# Substitutions in a minibinder against adenosylcobinamide kinase

Target, adenosylcobinamide kinase from Eubacteriales (possibly a single domain): MIFITGGQAQGKTEFAYSFFQDKDIAAADGRCSGYGEALEAELILHLECYVLRLMQEGTDPAVFAGELIEKNGGAVVVADEIGCGIVPADAFAREYREKDGRVCQKIAAFSDEVYRVVCGLGSRIK

Starting binder, 80 residues: GNLIRLFLLARIGGKERLIRVEAKTEKSVIEELKETVKKAERKGLTTVIISNISEVKDNPEFIAFIEELKKRIKKVELEN

The site centred on a target strand spanning D24 to D29. It was flanked by helical residues T13, E14, Y17 and E37, and by K23 and R31 in loops. The binder's second strand paired with the target strand through backbone hydrogen bonds, while its first strand contributed side-chain contacts.

All structures and binding outcomes here came from computation, and none was measured. Each step altered the best design so far, called the parent, and was compared with it. Substitutions always refer to the binder.

Step 1. L18H was combined with R42E. L18, in the second strand, had packed against target T13, Y17 and I25, whereas the helical R42 had no lasting contact. The pair was predicted to be tolerated, and the parent was retained. H18 kept those contacts and the backbone bond to target I25, and also reached target L43. The position apparently had room for a polar ring.

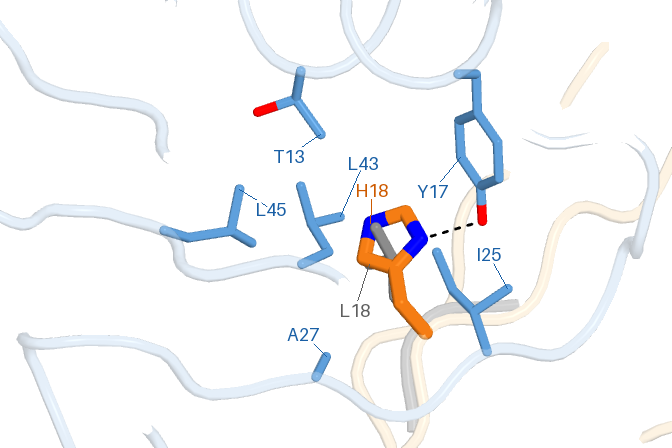
L18H beside target T13, Y17, I25 and L43, with the old side chain gray, the new one orange and target residues blue. Throughout, dashed lines are the polar contacts of just the one model drawn; the text follows the consensus of the predictions, so the two can differ.

Step 2. L9N replaced a first-strand leucine that rested against target D29. The variant came out behind in the prediction. N9 hydrogen-bonded to target D29, but an exposed polar bond may have been a poor exchange for nonpolar packing.

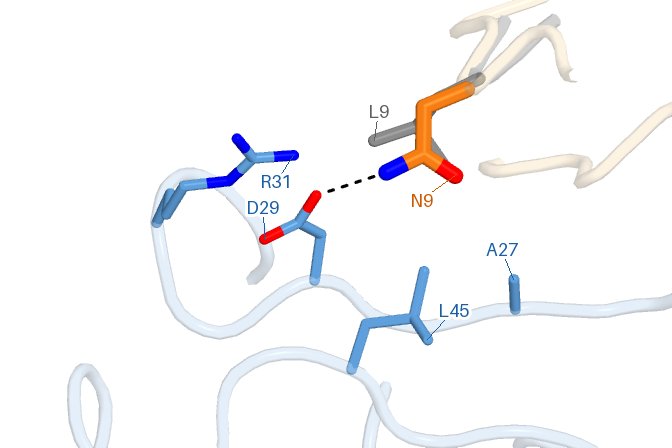
L9N with target A27, D29, R31 and L45.

Step 3. R17A shortened a second-strand arginine that formed a salt bridge with target D24, hydrogen-bonded to its backbone, and lay along target D24, I25 and A26. This was predicted to be severely damaging. The model could no longer place the binder reliably, suggesting that the arginine anchored the paired strands.

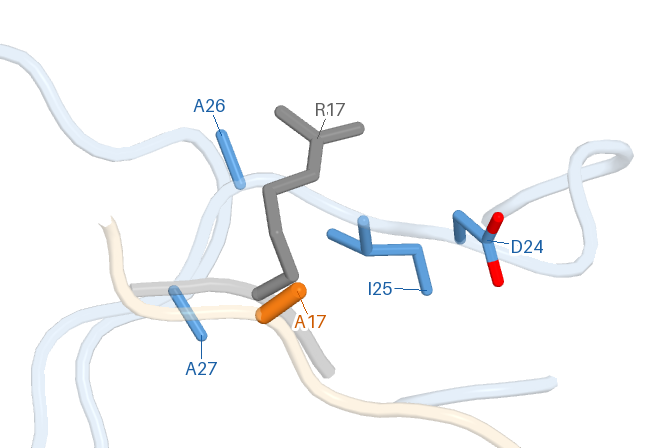
R17A with target D24, I25, A26 and A27.

Step 4. L9H put a polar ring in place of the leucine next to target D29. The result was inferior by the score. H9 only grazed target D29, R31 and L45, and binder E16 lost its packing against target A27. The flat ring probably fitted this surface less well than a branched aliphatic chain.

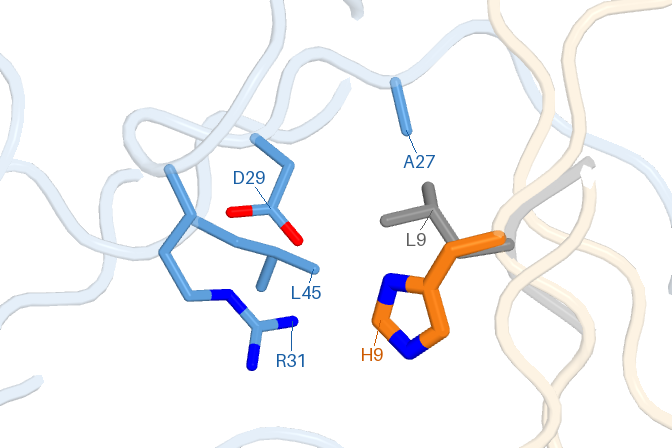
L9H with target A27, D29, R31 and L45.

Step 5. R17E and L18V changed both the arginine paired with target D24 and the leucine lying against target T13, Y17 and I25. The variant was far less likely to bind, by the model. No dependable binding arrangement emerged. Placing an acid near target D24 was a plausible cause, although this step could not separate the two substitutions.

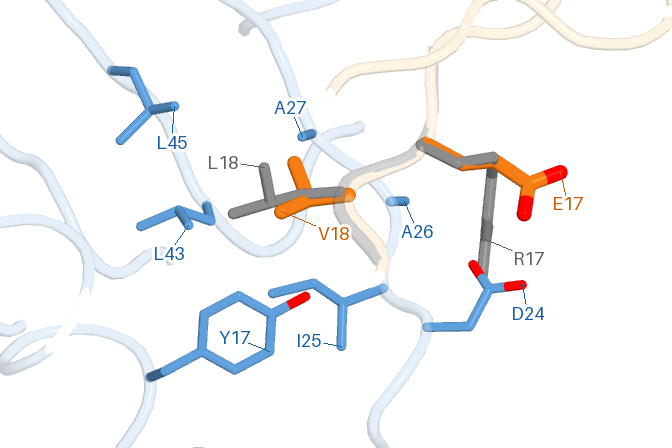
R17E and L18V, laid onto the parent's pose, with target Y17, D24, I25 and A26.

Step 6. R17L exchanged the partner of target D24 for a hydrophobic residue. The prediction put it behind the parent. L17 merely brushed target I25, A26 and A27. Binder E16 gained a hydrogen bond to target S33, but binder R20 lost its backbone bond to target Y17 and its packing on target K23. Nonpolar bulk apparently could not replace the arginine's charge and hydrogen bonding.

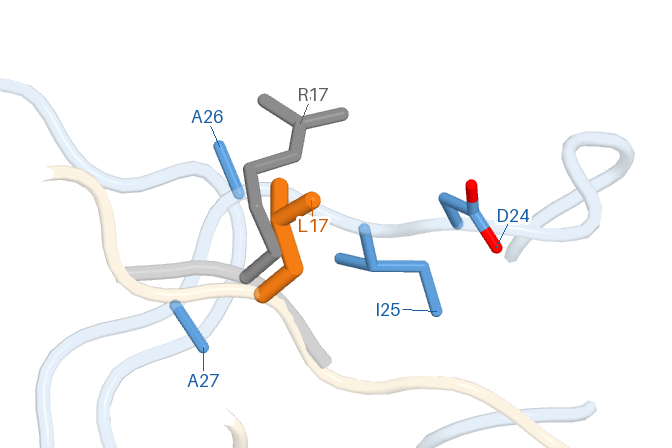
R17L with target D24, I25, A26 and A27.

Step 7. A23G removed a methyl group from a second-strand position with no persistent target contact. It scored about level with the parent and was not adopted. G23 also stayed clear of the target, which probably explained the indifference.

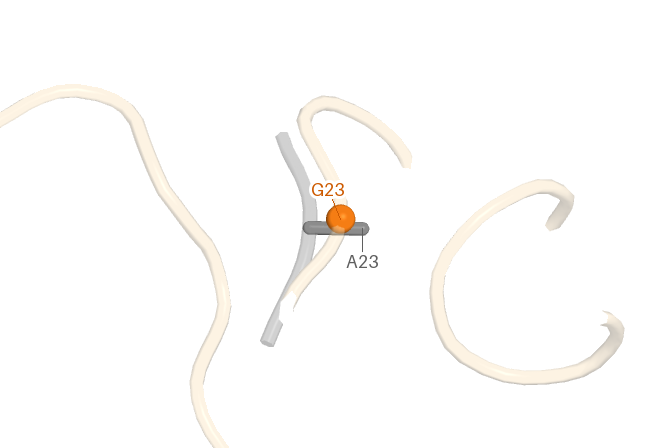
A23G, with no target residue near enough to be drawn.

Step 8. R20M replaced a second-strand arginine that packed against target Y17 and K23 and made backbone hydrogen bonds to both. The variant came out far ahead in the prediction and became the parent. M20 preserved these contacts, and binder F7 gained packing on target T13. Methionine probably supplied a similarly long, flexible chain without holding a positive charge beside target K23.

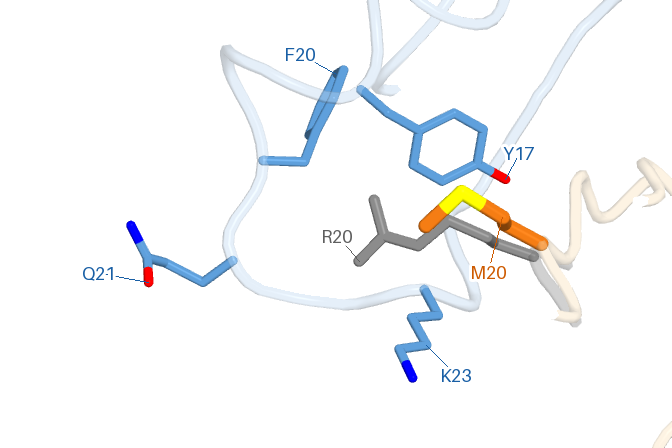
R20M with target Y17, F20, Q21 and K23.

Step 9. R11I replaced the first-strand arginine that formed a salt bridge with target E37. The substitution was predicted to be damaging. I11 made no lasting contact, and the packing of binder E16 shifted from target A27 to S33. A short, uncharged side chain presumably had no way to engage the glutamate.

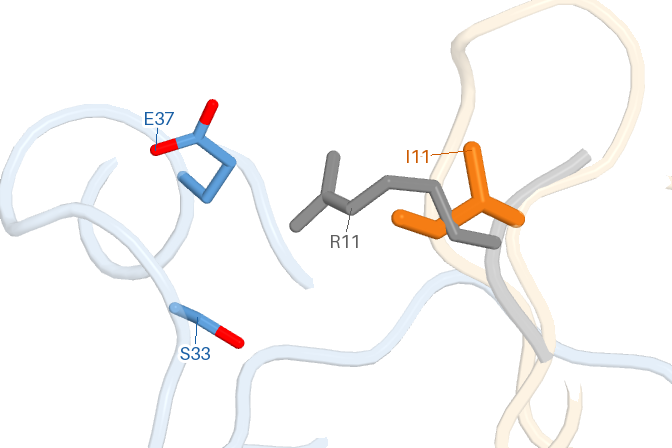
R11I with target S33 and E37.

Step 10. F7A and I19W were introduced together. F7, in the first strand, had covered target T13, E14 and Y17, while I19, in the second, lay against target D24 and made a backbone bond to target Y17. The pair was greatly inferior by the score. The binder's position became uncertain. Removing the ring from the target helix, crowding target D24 with tryptophan, or both could have been responsible.

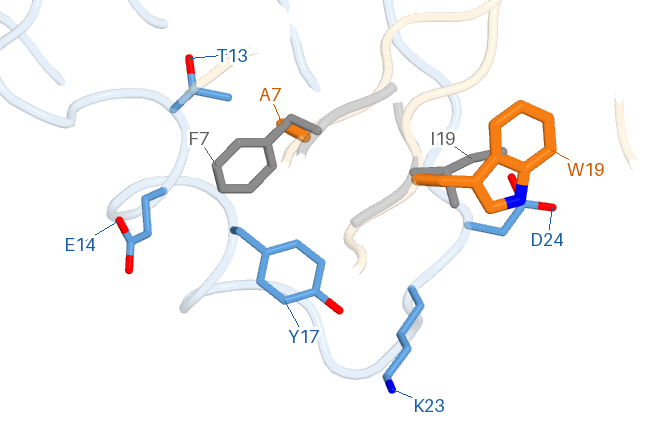
F7A and I19W with target T13, E14, Y17, K23 and D24.

Step 11. R17E, this time alone, reversed the charge facing target D24. The model rated binding as much less likely. The binder adopted a different pose, in which E17 had no stable target contact. The lost salt bridge and repulsion between acids were likely causes, and may have sufficed to explain step 5.

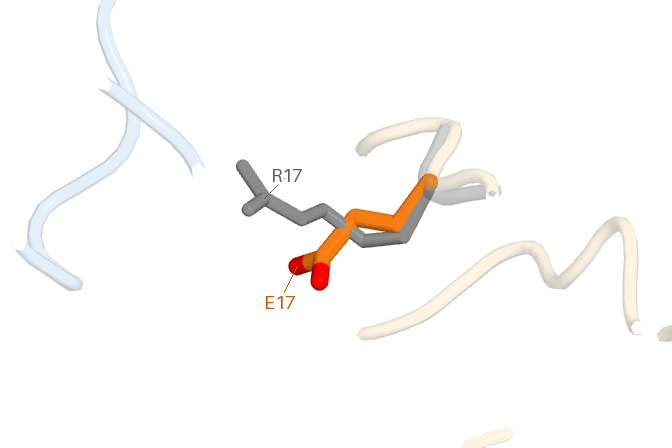
R17E, with the parent laid onto the new pose and no target residue near enough to be drawn.

Step 12. R5Y replaced a first-strand arginine that lay against target E14 and formed a salt bridge with it. The variant fell behind in the prediction. Y5 made only glancing contact with target E14, suggesting that a neutral ring was a poor stand-in for the charge pair.

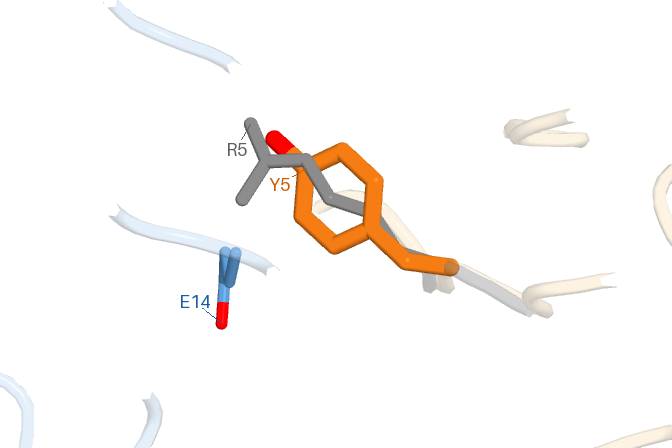
R5Y with target E14.

Step 13. E79K reversed the charge of a fourth-strand glutamate paired with target R31. It was predicted to be tolerated, and the parent stayed in place. K79 sat near the like-charged target R31, and both the salt bridge from binder R5 to target E14 and the packing of binder E16 on target A27 disappeared. The contacts did not explain why these losses cost so little.

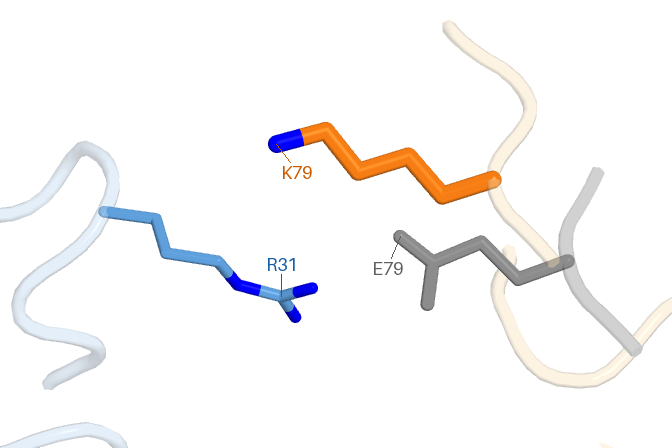
E79K with target R31.

Step 14. M20R restored arginine at the position contacting target Y17 and K23, and A64E altered a helical residue with no regular target contact. The combination was predicted to be highly damaging. R20 still packed on both target residues but lost its backbone bond to Y17. Binder L18 gained packing on target I25 but also lost its bond to target Y17, while binder F7 lost packing on target T13 and binder E22 on target K23. E64 remained out of contact. The result mirrored step 8 and pointed to the restored charge, though A64E may have contributed.

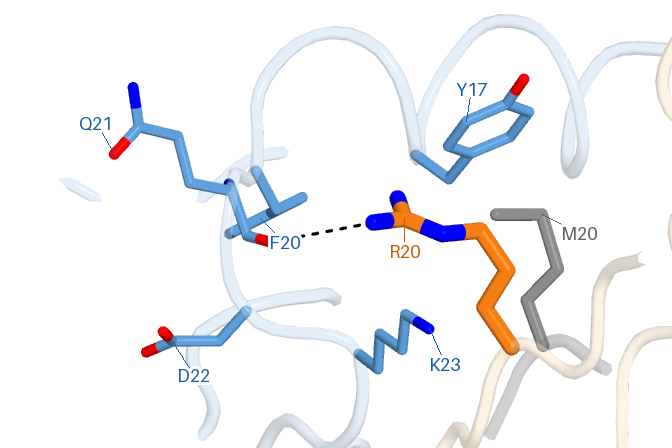
M20R with target Y17, F20, Q21, D22 and K23.

Step 15. E16M replaced a second-strand glutamate that packed on target A27, paired with its backbone, hydrogen-bonded to target S33 and lay close to target E37. The variant was superior by the score and became the parent. M16 kept both interactions with target A27 but gave up the bond to S33. Relief of the repulsion from target E37 probably outweighed that loss.

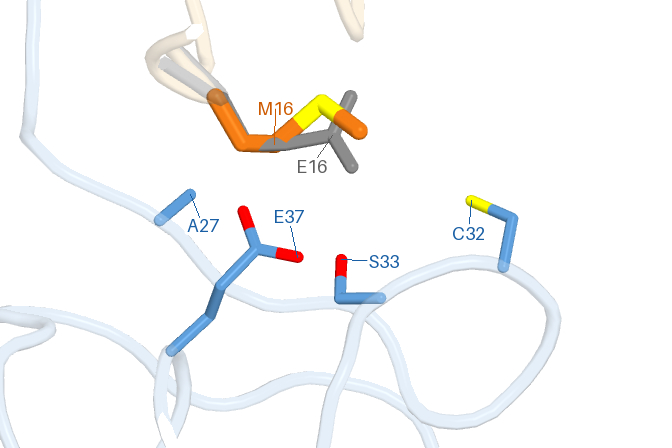
E16M with target A27, C32, S33 and E37.

Step 16. L9I was combined with L18A. In this parent, L9 touched target D29, and L18 packed on target Y17 and L45 while making backbone bonds to target Y17 and I25. The pair was predicted to be advantageous and was carried forward. I9 now packed on target L45, and A18 kept only the backbone bonds. Binder M16 and R17 lost packing on target A27 and A26, respectively. However, binder T47 and I49 in the third strand reached target C32 and R31, and binder E79 hydrogen-bonded to target H46. A smaller residue at 18 may have let the sheet settle closer, but neither substitution was tested alone.

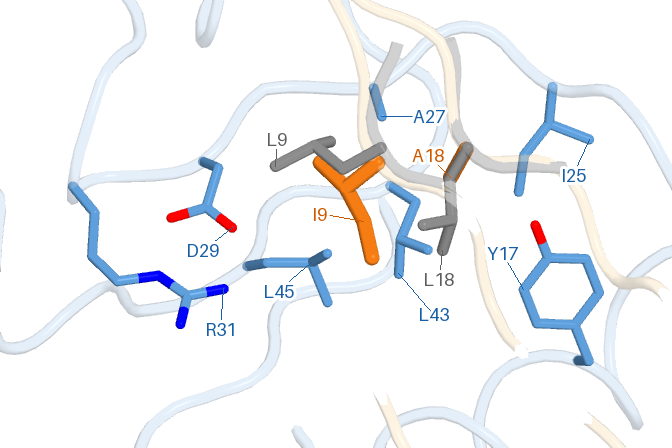
L9I and L18A with target Y17, I25, D29, R31 and L45.

Step 17. R17F substituted an aromatic ring for the arginine that bonded to target D24 and packed along target D24 and I25. The variant came out far behind in the prediction. F17 scarcely reached target I25, A26 and A27. Binder M16 regained packing on target A27, but the new contacts of binder T47, I49 and E79 were lost. Like the other replacements here, phenylalanine lacked the charged hydrogen-bond donor that target D24 seemed to require.

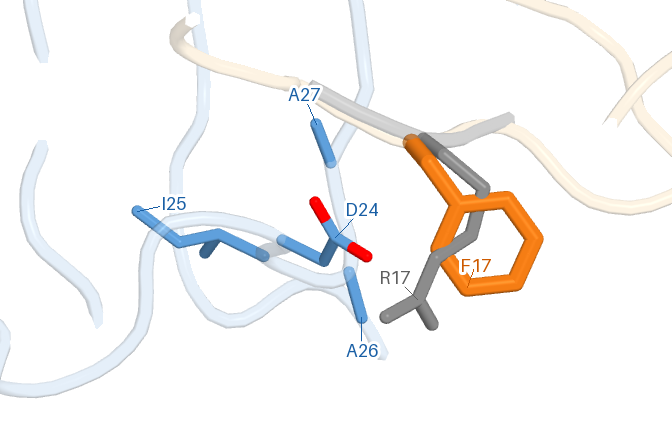
R17F with target D24, I25, A26 and A27.

Step 18. R5F and I49L changed the arginine paired with target E14 and the isoleucine resting on target R31. Binding was less likely, by the model. F5 packed against target E14 without a salt bridge, and L49 made only slight contact with target R31. Binder T47 and E79 lost their contacts with target C32 and H46. Step 12 made the missing charge a plausible cause, but the altered branching at 49 could also have mattered.

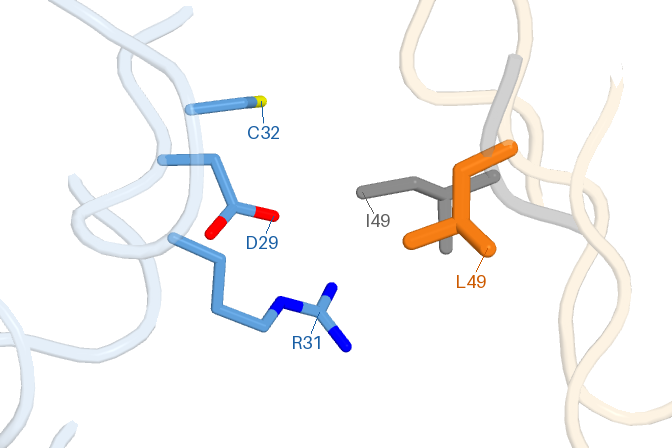
I49L with target D29, R31 and C32.

Step 19. E79K was tested again, in a parent whose E79 both paired with target R31 and hydrogen-bonded to target H46. Here it was predicted to be damaging. K79 was almost out of reach of target R31, and binder T47 and I49 lost their packing on target C32 and R31. The contrast with step 13 suggested that the glutamate mattered more once this edge of the sheet was engaged.

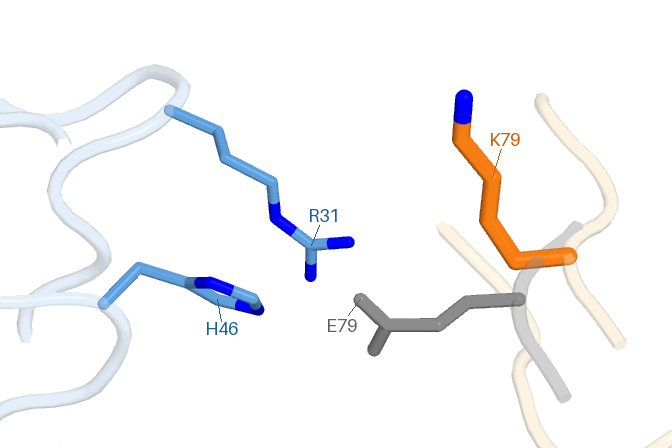
E79K with target R31 and H46.

The best design was that of step 16, carrying L9I, E16M, L18A and R20M. It was far superior to the start by the score, and its interface was predicted with confidence.

Final binder: GNLIRLFLIARIGGKMRAIMVEAKTEKSVIEELKETVKKAERKGLTTVIISNISEVKDNPEFIAFIEELKKRIKKVELEN

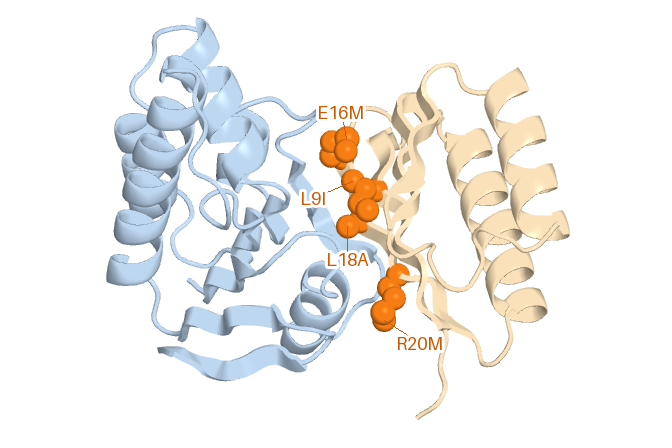
The final complex, with the target pale blue, the binder pale orange and the side chains that differ from the start as orange spheres.

Overall, the predictions favored a binder strand whose positions 16, 18 and 20 paired with the backbone of target A27, I25 and K23. Arginine at 17, gripping target D24, was the clearest side-chain requirement, since alanine, leucine, phenylalanine and glutamate all scored lower. Arginines at 5 and 11 were also preferred, opposite target E14 and E37. Methionine suited 16 and 20, probably because it packed without placing like charges beside target E37 and K23.

The model favored an aliphatic residue at 9 over asparagine or histidine, and accepted alanine at 18 alongside I9. F7 against the target helix and I19 beside target D24 appeared worth keeping, although they were only changed together. In the final design, T47, I49 and an acidic E79 extended the interface to target C32, R31 and H46. The predictions argued chiefly against removing the arginines that faced target acids, and against leaving like charges opposed along the paired strands.